# Substitutions in a nanobody modelled against a toluene dioxygenase ferredoxin

Target, the ferredoxin subunit of a Thermaceae toluene 1,2-dioxygenase system: MWVPVARLEQFENGRLVVRVEGEKTPVLLLYTGEEVFAIADVCTHDKNPLSDGPLDLTPGAETIQCTRHGARFNLRTGKATLPAPRPVKVYPARLEDGQVWLEV

Starting binder, a nanobody (VHH) of 119 residues: QVQLQESGGGLVQAGGSLRLSCAASGTDVSSYLMGWYRQAPGKQREWVAGIDSDGSTNYADFVKGRFTISRDNAKNTVFLQMNSLKPEDTAVYYCNRVGVPVSEKPAPWGKGTQVTVSS

The two are predicted to dock like this:
Amino acid sequence: MWVPVARLEQFENGRLVVRVEGEKTPVLLLYTGEEVFAIADVCTHDKNPLSDGPLDLTPGAETIQCTRHGARFNLRTGKATLPAPRPVKVYPARLEDGQVWLEV
Amino acid sequence: QVQLQESGGGLVQAGGSLRLSCAASGTDVSSYLMGWYRQAPGKQREWVAGIDSDGSTNYADFVKGRFTISRDNAKNTVFLQMNSLKPEDTAVYYCNRVGVPVSEKPAPWGKGTQVTVSS
Repeated sequence: MWVPVARLEQFENGRLVVRVEGEKTPVLLLYTGEEVFAIADVCTHDKNPLSDGPLDLTPGAETIQCTRHGARFNLRTGKATLPAPRPVKVYPARLEDGQVWLEV
Repeated sequence: QVQLQESGGGLVQAGGSLRLSCAASGTDVSSYLMGWYRQAPGKQREWVAGIDSDGSTNYADFVKGRFTISRDNAKNTVFLQMNSLKPEDTAVYYCNRVGVPVSEKPAPWGKGTQVTVSS
């Protein structure tokens, strides 16, 4: 089910964290100027929010890094590096006329 | 303090129509993406329709052109016109803001308005 969750004008420095009805954790939205990524805003190692983490925007290999112990999460697949033991949830996202949609 | 009050529900036969109202106070419905949600017994609350600050509208796929969301900014009220009602539309209907940034305080859910569609 696709739901609207935000407009681009709400983003600050390409980032926005939103509450989505029915989701247990907030969703981190990331806009690169071309694409929107959406992941659960939780590091699977220590439950720290990912929202302040450094981005690597290497095309096809985009990641965000947890600021606590340095686990990286792939923005397309959710796959994690150590020390995180599990992937983070990734949401299909699309941008349409300035409106961000998530598949939940 | 934000308050949301839903009304207009009732018992209607399949194929019938209802118009729901959501009166807001403590917020301005024209400033945000406002939505209607519904919750059937034993199910999660699900998004039905939304109206954004610029007046653009969007609908869940199951609506299939049967519902229309609108608003009256002067009355600070959002509406849901429901046509061609089916028994599976039976639920409590709620309004609230859609996609609330974590930096902002969410509005409490109202009591909702019951819609019951008989065959």

The site lay mainly on target strands, comprising Met1 to Val5, Arg7, Leu16 to Val18, Gln99 and Trp101. It also included the loop residues Arg19, Glu21 and Pro26 and the helical residue Gln10. The binder met this surface with all three complementarity-determining regions (CDRs) and part of its framework. Residues were numbered sequentially along each chain, without an antibody numbering scheme.

All structures and binding effects described here were computed, and none was measured experimentally. Each variant was made from, and compared with, the best design up to that point, termed the parent.

## CDR3 beside target Arg19

The predicted consequence of V100G was greatly weakened binding. In the parent, Val100 of CDR3 formed a main-chain hydrogen bond with the main chain of target Arg19, whereas the variant could not be placed reliably on the target. Glycine retains the atoms needed for that bond, so the loss may have been conformational: branched valine favors an extended backbone, while glycine leaves a loop much freer.

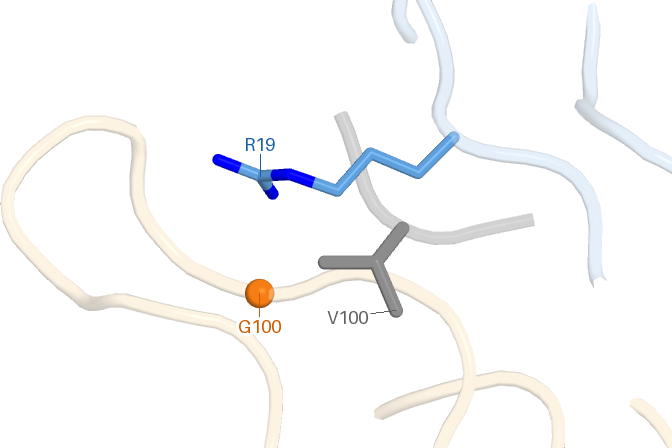
V100G near target Arg19, with the variant laid onto the parent's pose; in the close-ups the old side chain is gray, the new one orange and target residues blue. Each close-up shows one of several predicted models, with close polar atoms joined by dashes; the discussion ignores those that don't recur across predictions.

The binder with P101R was expected to bind far less avidly than the parent. The backbone of Pro101 in CDR3 had been hydrogen-bonded to target Arg19, and no dependable complex emerged with arginine in its place. The substitution removed a ring that restrains the loop and added positive charge near a target arginine, either of which could have been responsible.

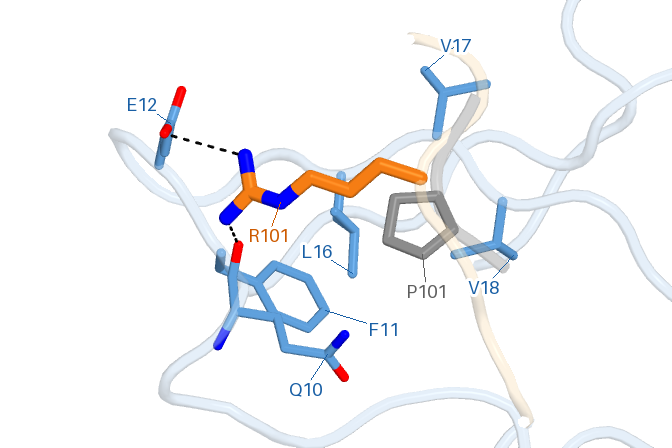
P101R with target Gln10, Phe11, Glu12, Leu16, Val17 and Val18.

G99R was flagged as probably much looser in binding than the parent. Gly99 of CDR3 had only grazed target Val5, Val18 and Arg19, and the arginine variant had no well-defined binding mode. Slight contact by a glycine need not indicate spare room, since the backbone may lie too close to the target to admit a side chain. The starting design remained the parent.

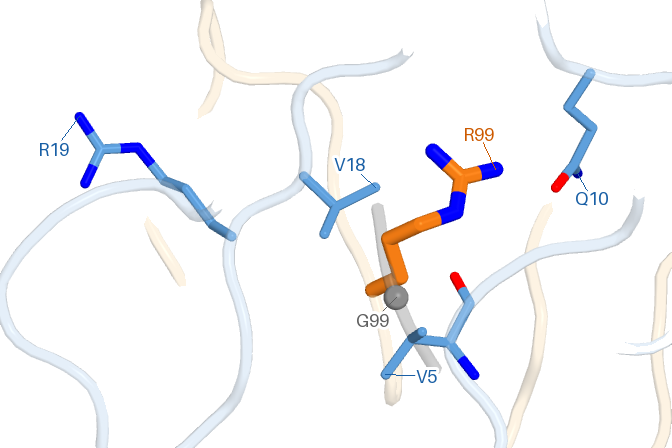
G99R with target Val5, Gln10, Val18 and Arg19.

## CDR2 near target Arg7 and CDR3 near target Val5

Carrying D54S, the nanobody was predicted to be a stronger binder than the parent. Asp54 of CDR2 had made only marginal contact with target Arg7, and the smaller, neutral serine made no persistent contact with the target. The contacts did not explain the gain, although they suggested that this aspartate had contributed little despite its complementary charge. D54S was carried forward into the new parent.

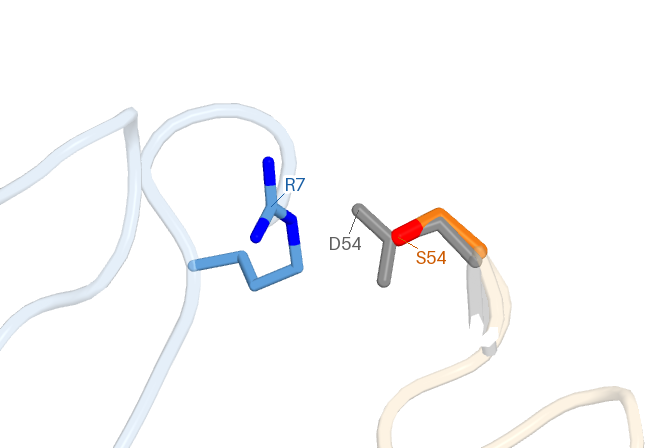
D54S with target Arg7.

Carrying G99N, the binder was computed to bind far worse than the parent. The light contacts of binder Gly99 with target Val5, Val18 and Arg19 gave way to an uncertain placement of the whole nanobody. Asparagine is neutral and much shorter than arginine, so charge and length alone were unlikely to account for the sensitivity of this position.

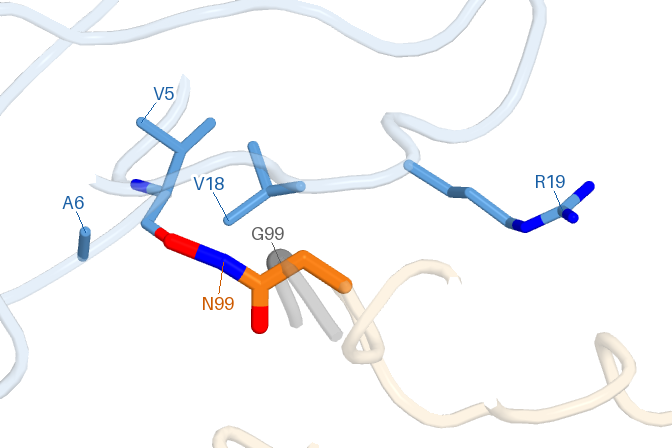
G99N with target Val5, Ala6, Val18 and Arg19.

With G99Y, the modelled association with the target deteriorated sharply. An aromatic ring might in principle have covered target Val5 and Val18, which the glycine only brushed, but no credible complex was obtained. Charged, polar and aromatic replacements had thus fared alike, consistent with a need for the small size or backbone freedom of glycine. Gly99 was retained.

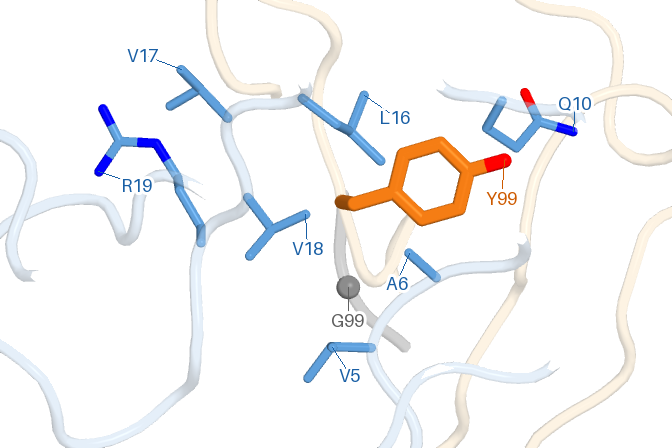
G99Y with target Val5, Ala6, Gln10, Leu16, Val17, Val18 and Arg19.

## Contacts around target Pro4, Arg7 and Arg19

The computed consequence of L33Y was weakened binding. Leu33 of CDR1 rested against target Pro4; tyrosine kept that contact and also reached target Gln99. The wider reach brought no benefit, possibly because a rigid ring with a polar tip fitted this space less well than the aliphatic leucine.

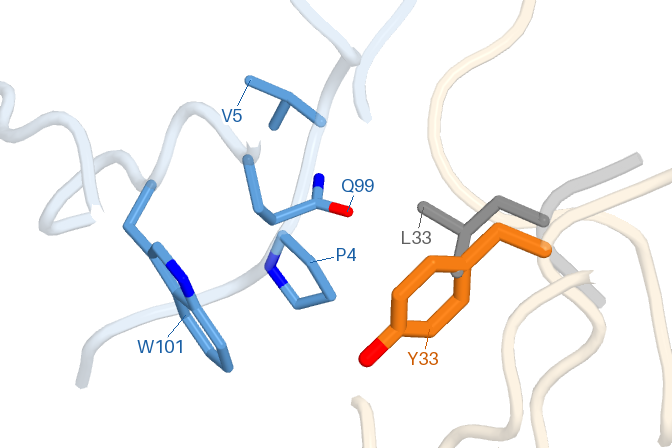
L33Y with target Pro4, Val5, Gln99 and Trp101.

The binder with P101K was predicted to bind much less avidly than the parent. In this parent, binder Pro101 lay against target Leu16 in addition to making its backbone hydrogen bond to Arg19. The lysine variant, like the arginine variant before it, had no reliable docked position. Both exchanged a compact nonpolar ring for a flexible cation, so the effects of rigidity, packing and charge could not be separated.

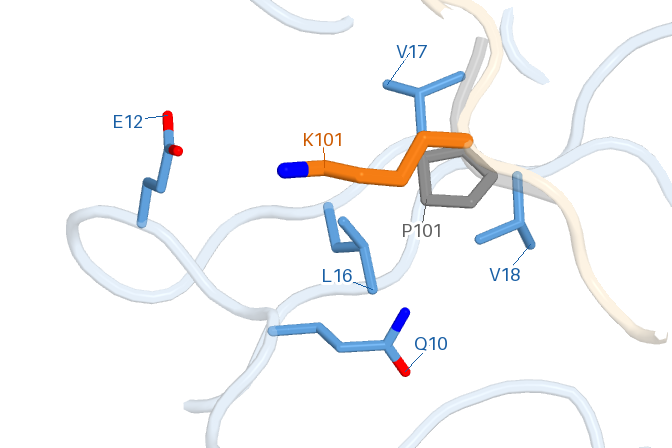
P101K with target Gln10, Glu12, Leu16, Val17 and Val18.

D52Y was flagged as likely to bind far more loosely than the parent. Asp52 of CDR2 had formed a salt bridge with target Arg7, and with tyrosine the complex could no longer be modelled with confidence. An aromatic ring can stack against arginine, but here it apparently could not stand in for a short, negatively charged side chain.

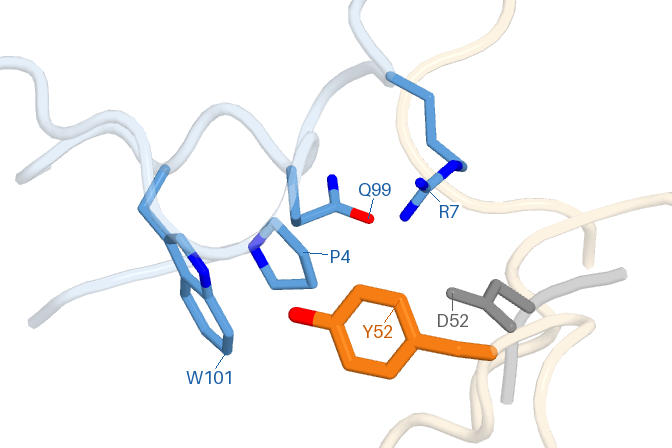
D52Y with target Pro4, Arg7, Gln99 and Trp101.

Carrying D52L, the nanobody was probably a much weaker binder than the parent. Leucine could not reproduce the salt bridge to target Arg7, and the binding mode was again unresolved. Because leucine is much closer to aspartate in size than tyrosine is, the two results pointed to the lost carboxylate more than to bulk. Asp52 was retained.

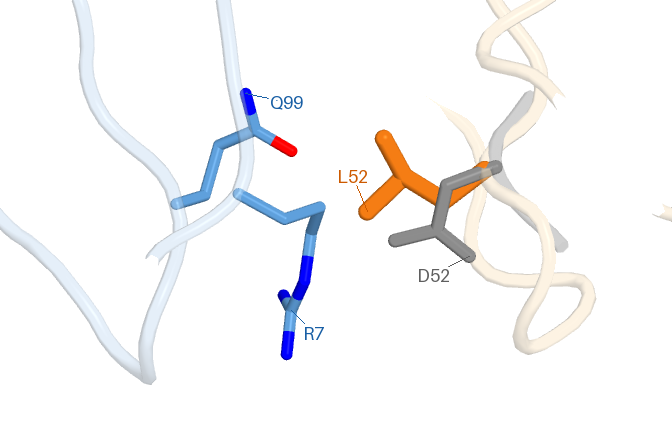
D52L with target Arg7 and Gln99.

Carrying E104H, the binder was expected to bind worse than the parent. Glu104 of CDR3 was hydrogen-bonded through its backbone to target Arg19, and histidine preserved that bond, so the contacts did not account for the decline. The negative charge may have helped at longer range or supported the shape of the loop.

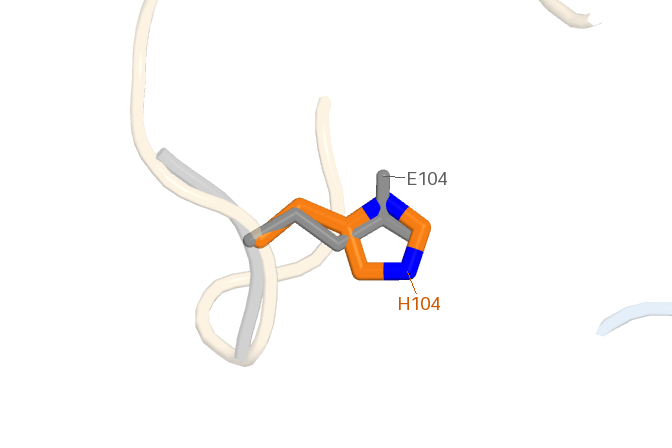
E104H, with no target residue close enough to be drawn.

With L33A, the predicted association deteriorated markedly. The contact between binder Leu33 and target Pro4 was replaced by an ill-defined complex, presumably because a methyl group was too short to cover the proline ring. Together with the smaller penalty for tyrosine, this suggested that the position needed nonpolar bulk of roughly leucine's size. The D54S design remained the parent.

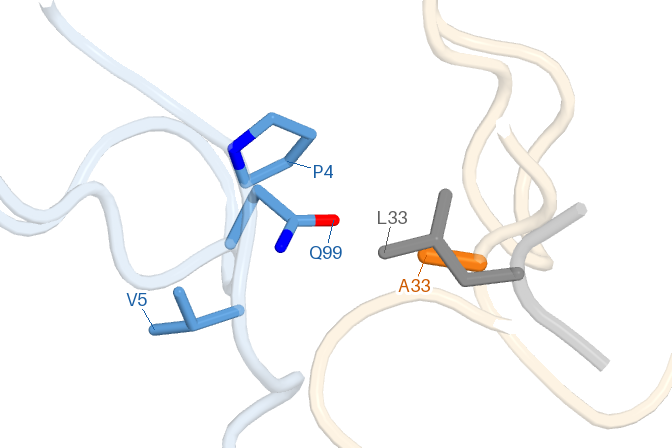
L33A with target Pro4, Val5 and Gln99.

## CDR3 at target Val17 and CDR2 at target Trp101 and Arg7

The modelled consequence of V102L was weaker binding. Val102 of CDR3 paired its main chain with that of target Val17, made a backbone hydrogen bond to Arg19, and packed against Val17, Arg19 and Pro26. Leucine kept all of these interactions, leaving the difference unexplained by contacts alone. The shorter valine, which branches next to the backbone, may have fitted more snugly or better supported strand-like pairing.

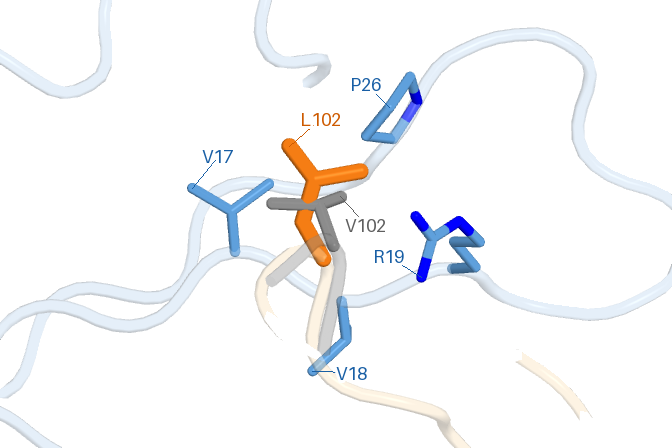
V102L with target Val17, Val18, Arg19 and Pro26.

The binder with N58L was expected to bind more avidly than the parent. Asn58 of CDR2 had contacted only target Trp101, whereas leucine packed against Pro4, Gln99 and Trp101. Replacing a polar amide with a hydrocarbon of similar size plausibly suited the nonpolar proline and tryptophan rings. Elsewhere, binder Pro106 in CDR3 came to rest against target Arg19. N58L joined D54S in the new parent.

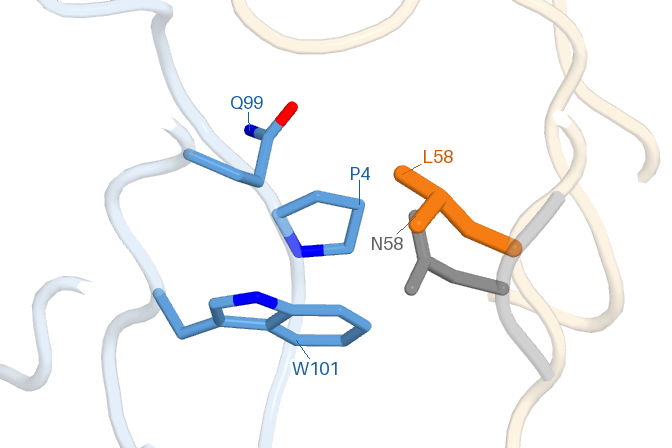
N58L with target Pro4, Gln99 and Trp101.

V102P was flagged as probably a far looser binder than the parent. Valine had supplied backbone hydrogen bonds to target Val17 and Arg19 and packing that extended to Pro26, but the proline variant could not be positioned convincingly. Proline lacks a backbone amide hydrogen and restricts main-chain geometry, so it likely disrupted the pairing that leucine had preserved. Val102 was retained.

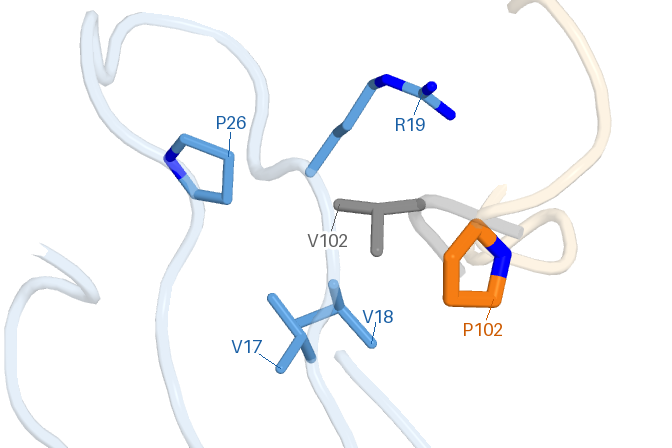
V102P laid onto the parent's pose, with target Val17, Val18, Arg19 and Pro26.

Carrying S56R, the nanobody was predicted to be a stronger binder than the parent. Ser56 of CDR2 had no consistent contact with the target, while the arginine lay close to target Arg7. Neighboring like charges would ordinarily repel, so this contact did not explain the gain. Target Glu9 was in the vicinity, but no steady interaction with it was seen. S56R was carried forward.

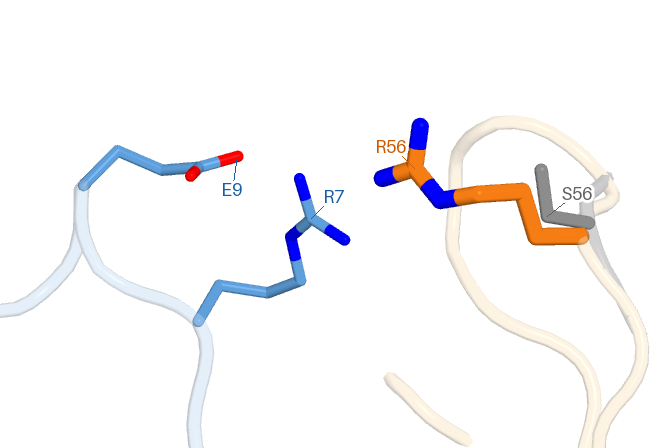
S56R with target Arg7 and Glu9.

## The assembled interface

The best design overall carried D54S/S56R/N58L, all in CDR2: QVQLQESGGGLVQAGGSLRLSCAASGTDVSSYLMGWYRQAPGKQREWVAGIDSSGRTLYADFVKGRFTISRDNAKNTVFLQMNSLKPEDTAVYYCNRVGVPVSEKPAPWGKGTQVTVSS

Its predicted binding was far better than that of the starting design, and its interface was modelled with confidence. The salt bridge from binder Asp52 to target Arg7 was no longer among its steady contacts, so the role of that residue in the final design was less certain.

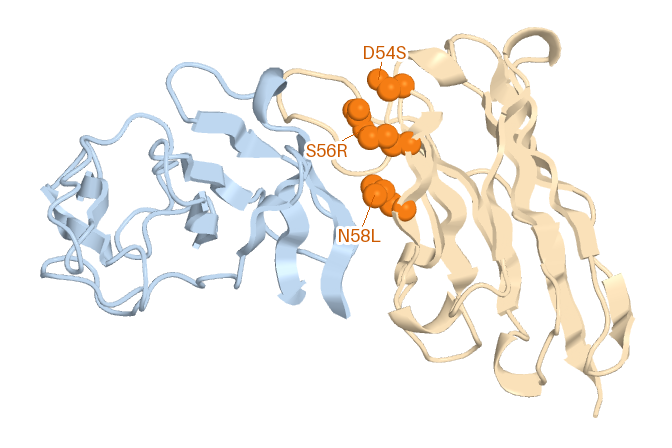
The final complex, with the target pale blue, the binder pale orange and the side chains that differ from the start shown as orange spheres.

## Preferences of the target surface

Along target Val17 to Arg19, the predictions favored a CDR3 able to hydrogen-bond through its backbone. Among the residues tried, this meant glycine at binder position 99, valine at 100, proline at 101, valine at 102 and glutamate at 104. Added bulk at 99, glycine at 100, long cations at 101 and proline at 102 were strongly disfavored, with smaller penalties for leucine at 102 and histidine at 104.

Around target Pro4 and Trp101, the predictions favored medium-sized aliphatic side chains, with leucine preferred to alanine or tyrosine at binder position 33 and to asparagine at 58. Binder Trp47 and Val98 also covered this patch, while Tyr37, Arg45 and Trp109 packed against target Glu21 and Glu46 against Met1; none of these binder residues was varied.

Near target Arg7, the predictions favored aspartate over leucine or tyrosine at binder position 52, but serine over aspartate at 54 and arginine over serine at 56. Simple charge matching was therefore a poor guide to this edge of the site, where the modelled binding favored keeping the acid that had formed a salt bridge and giving up the one that had scarcely reached the target.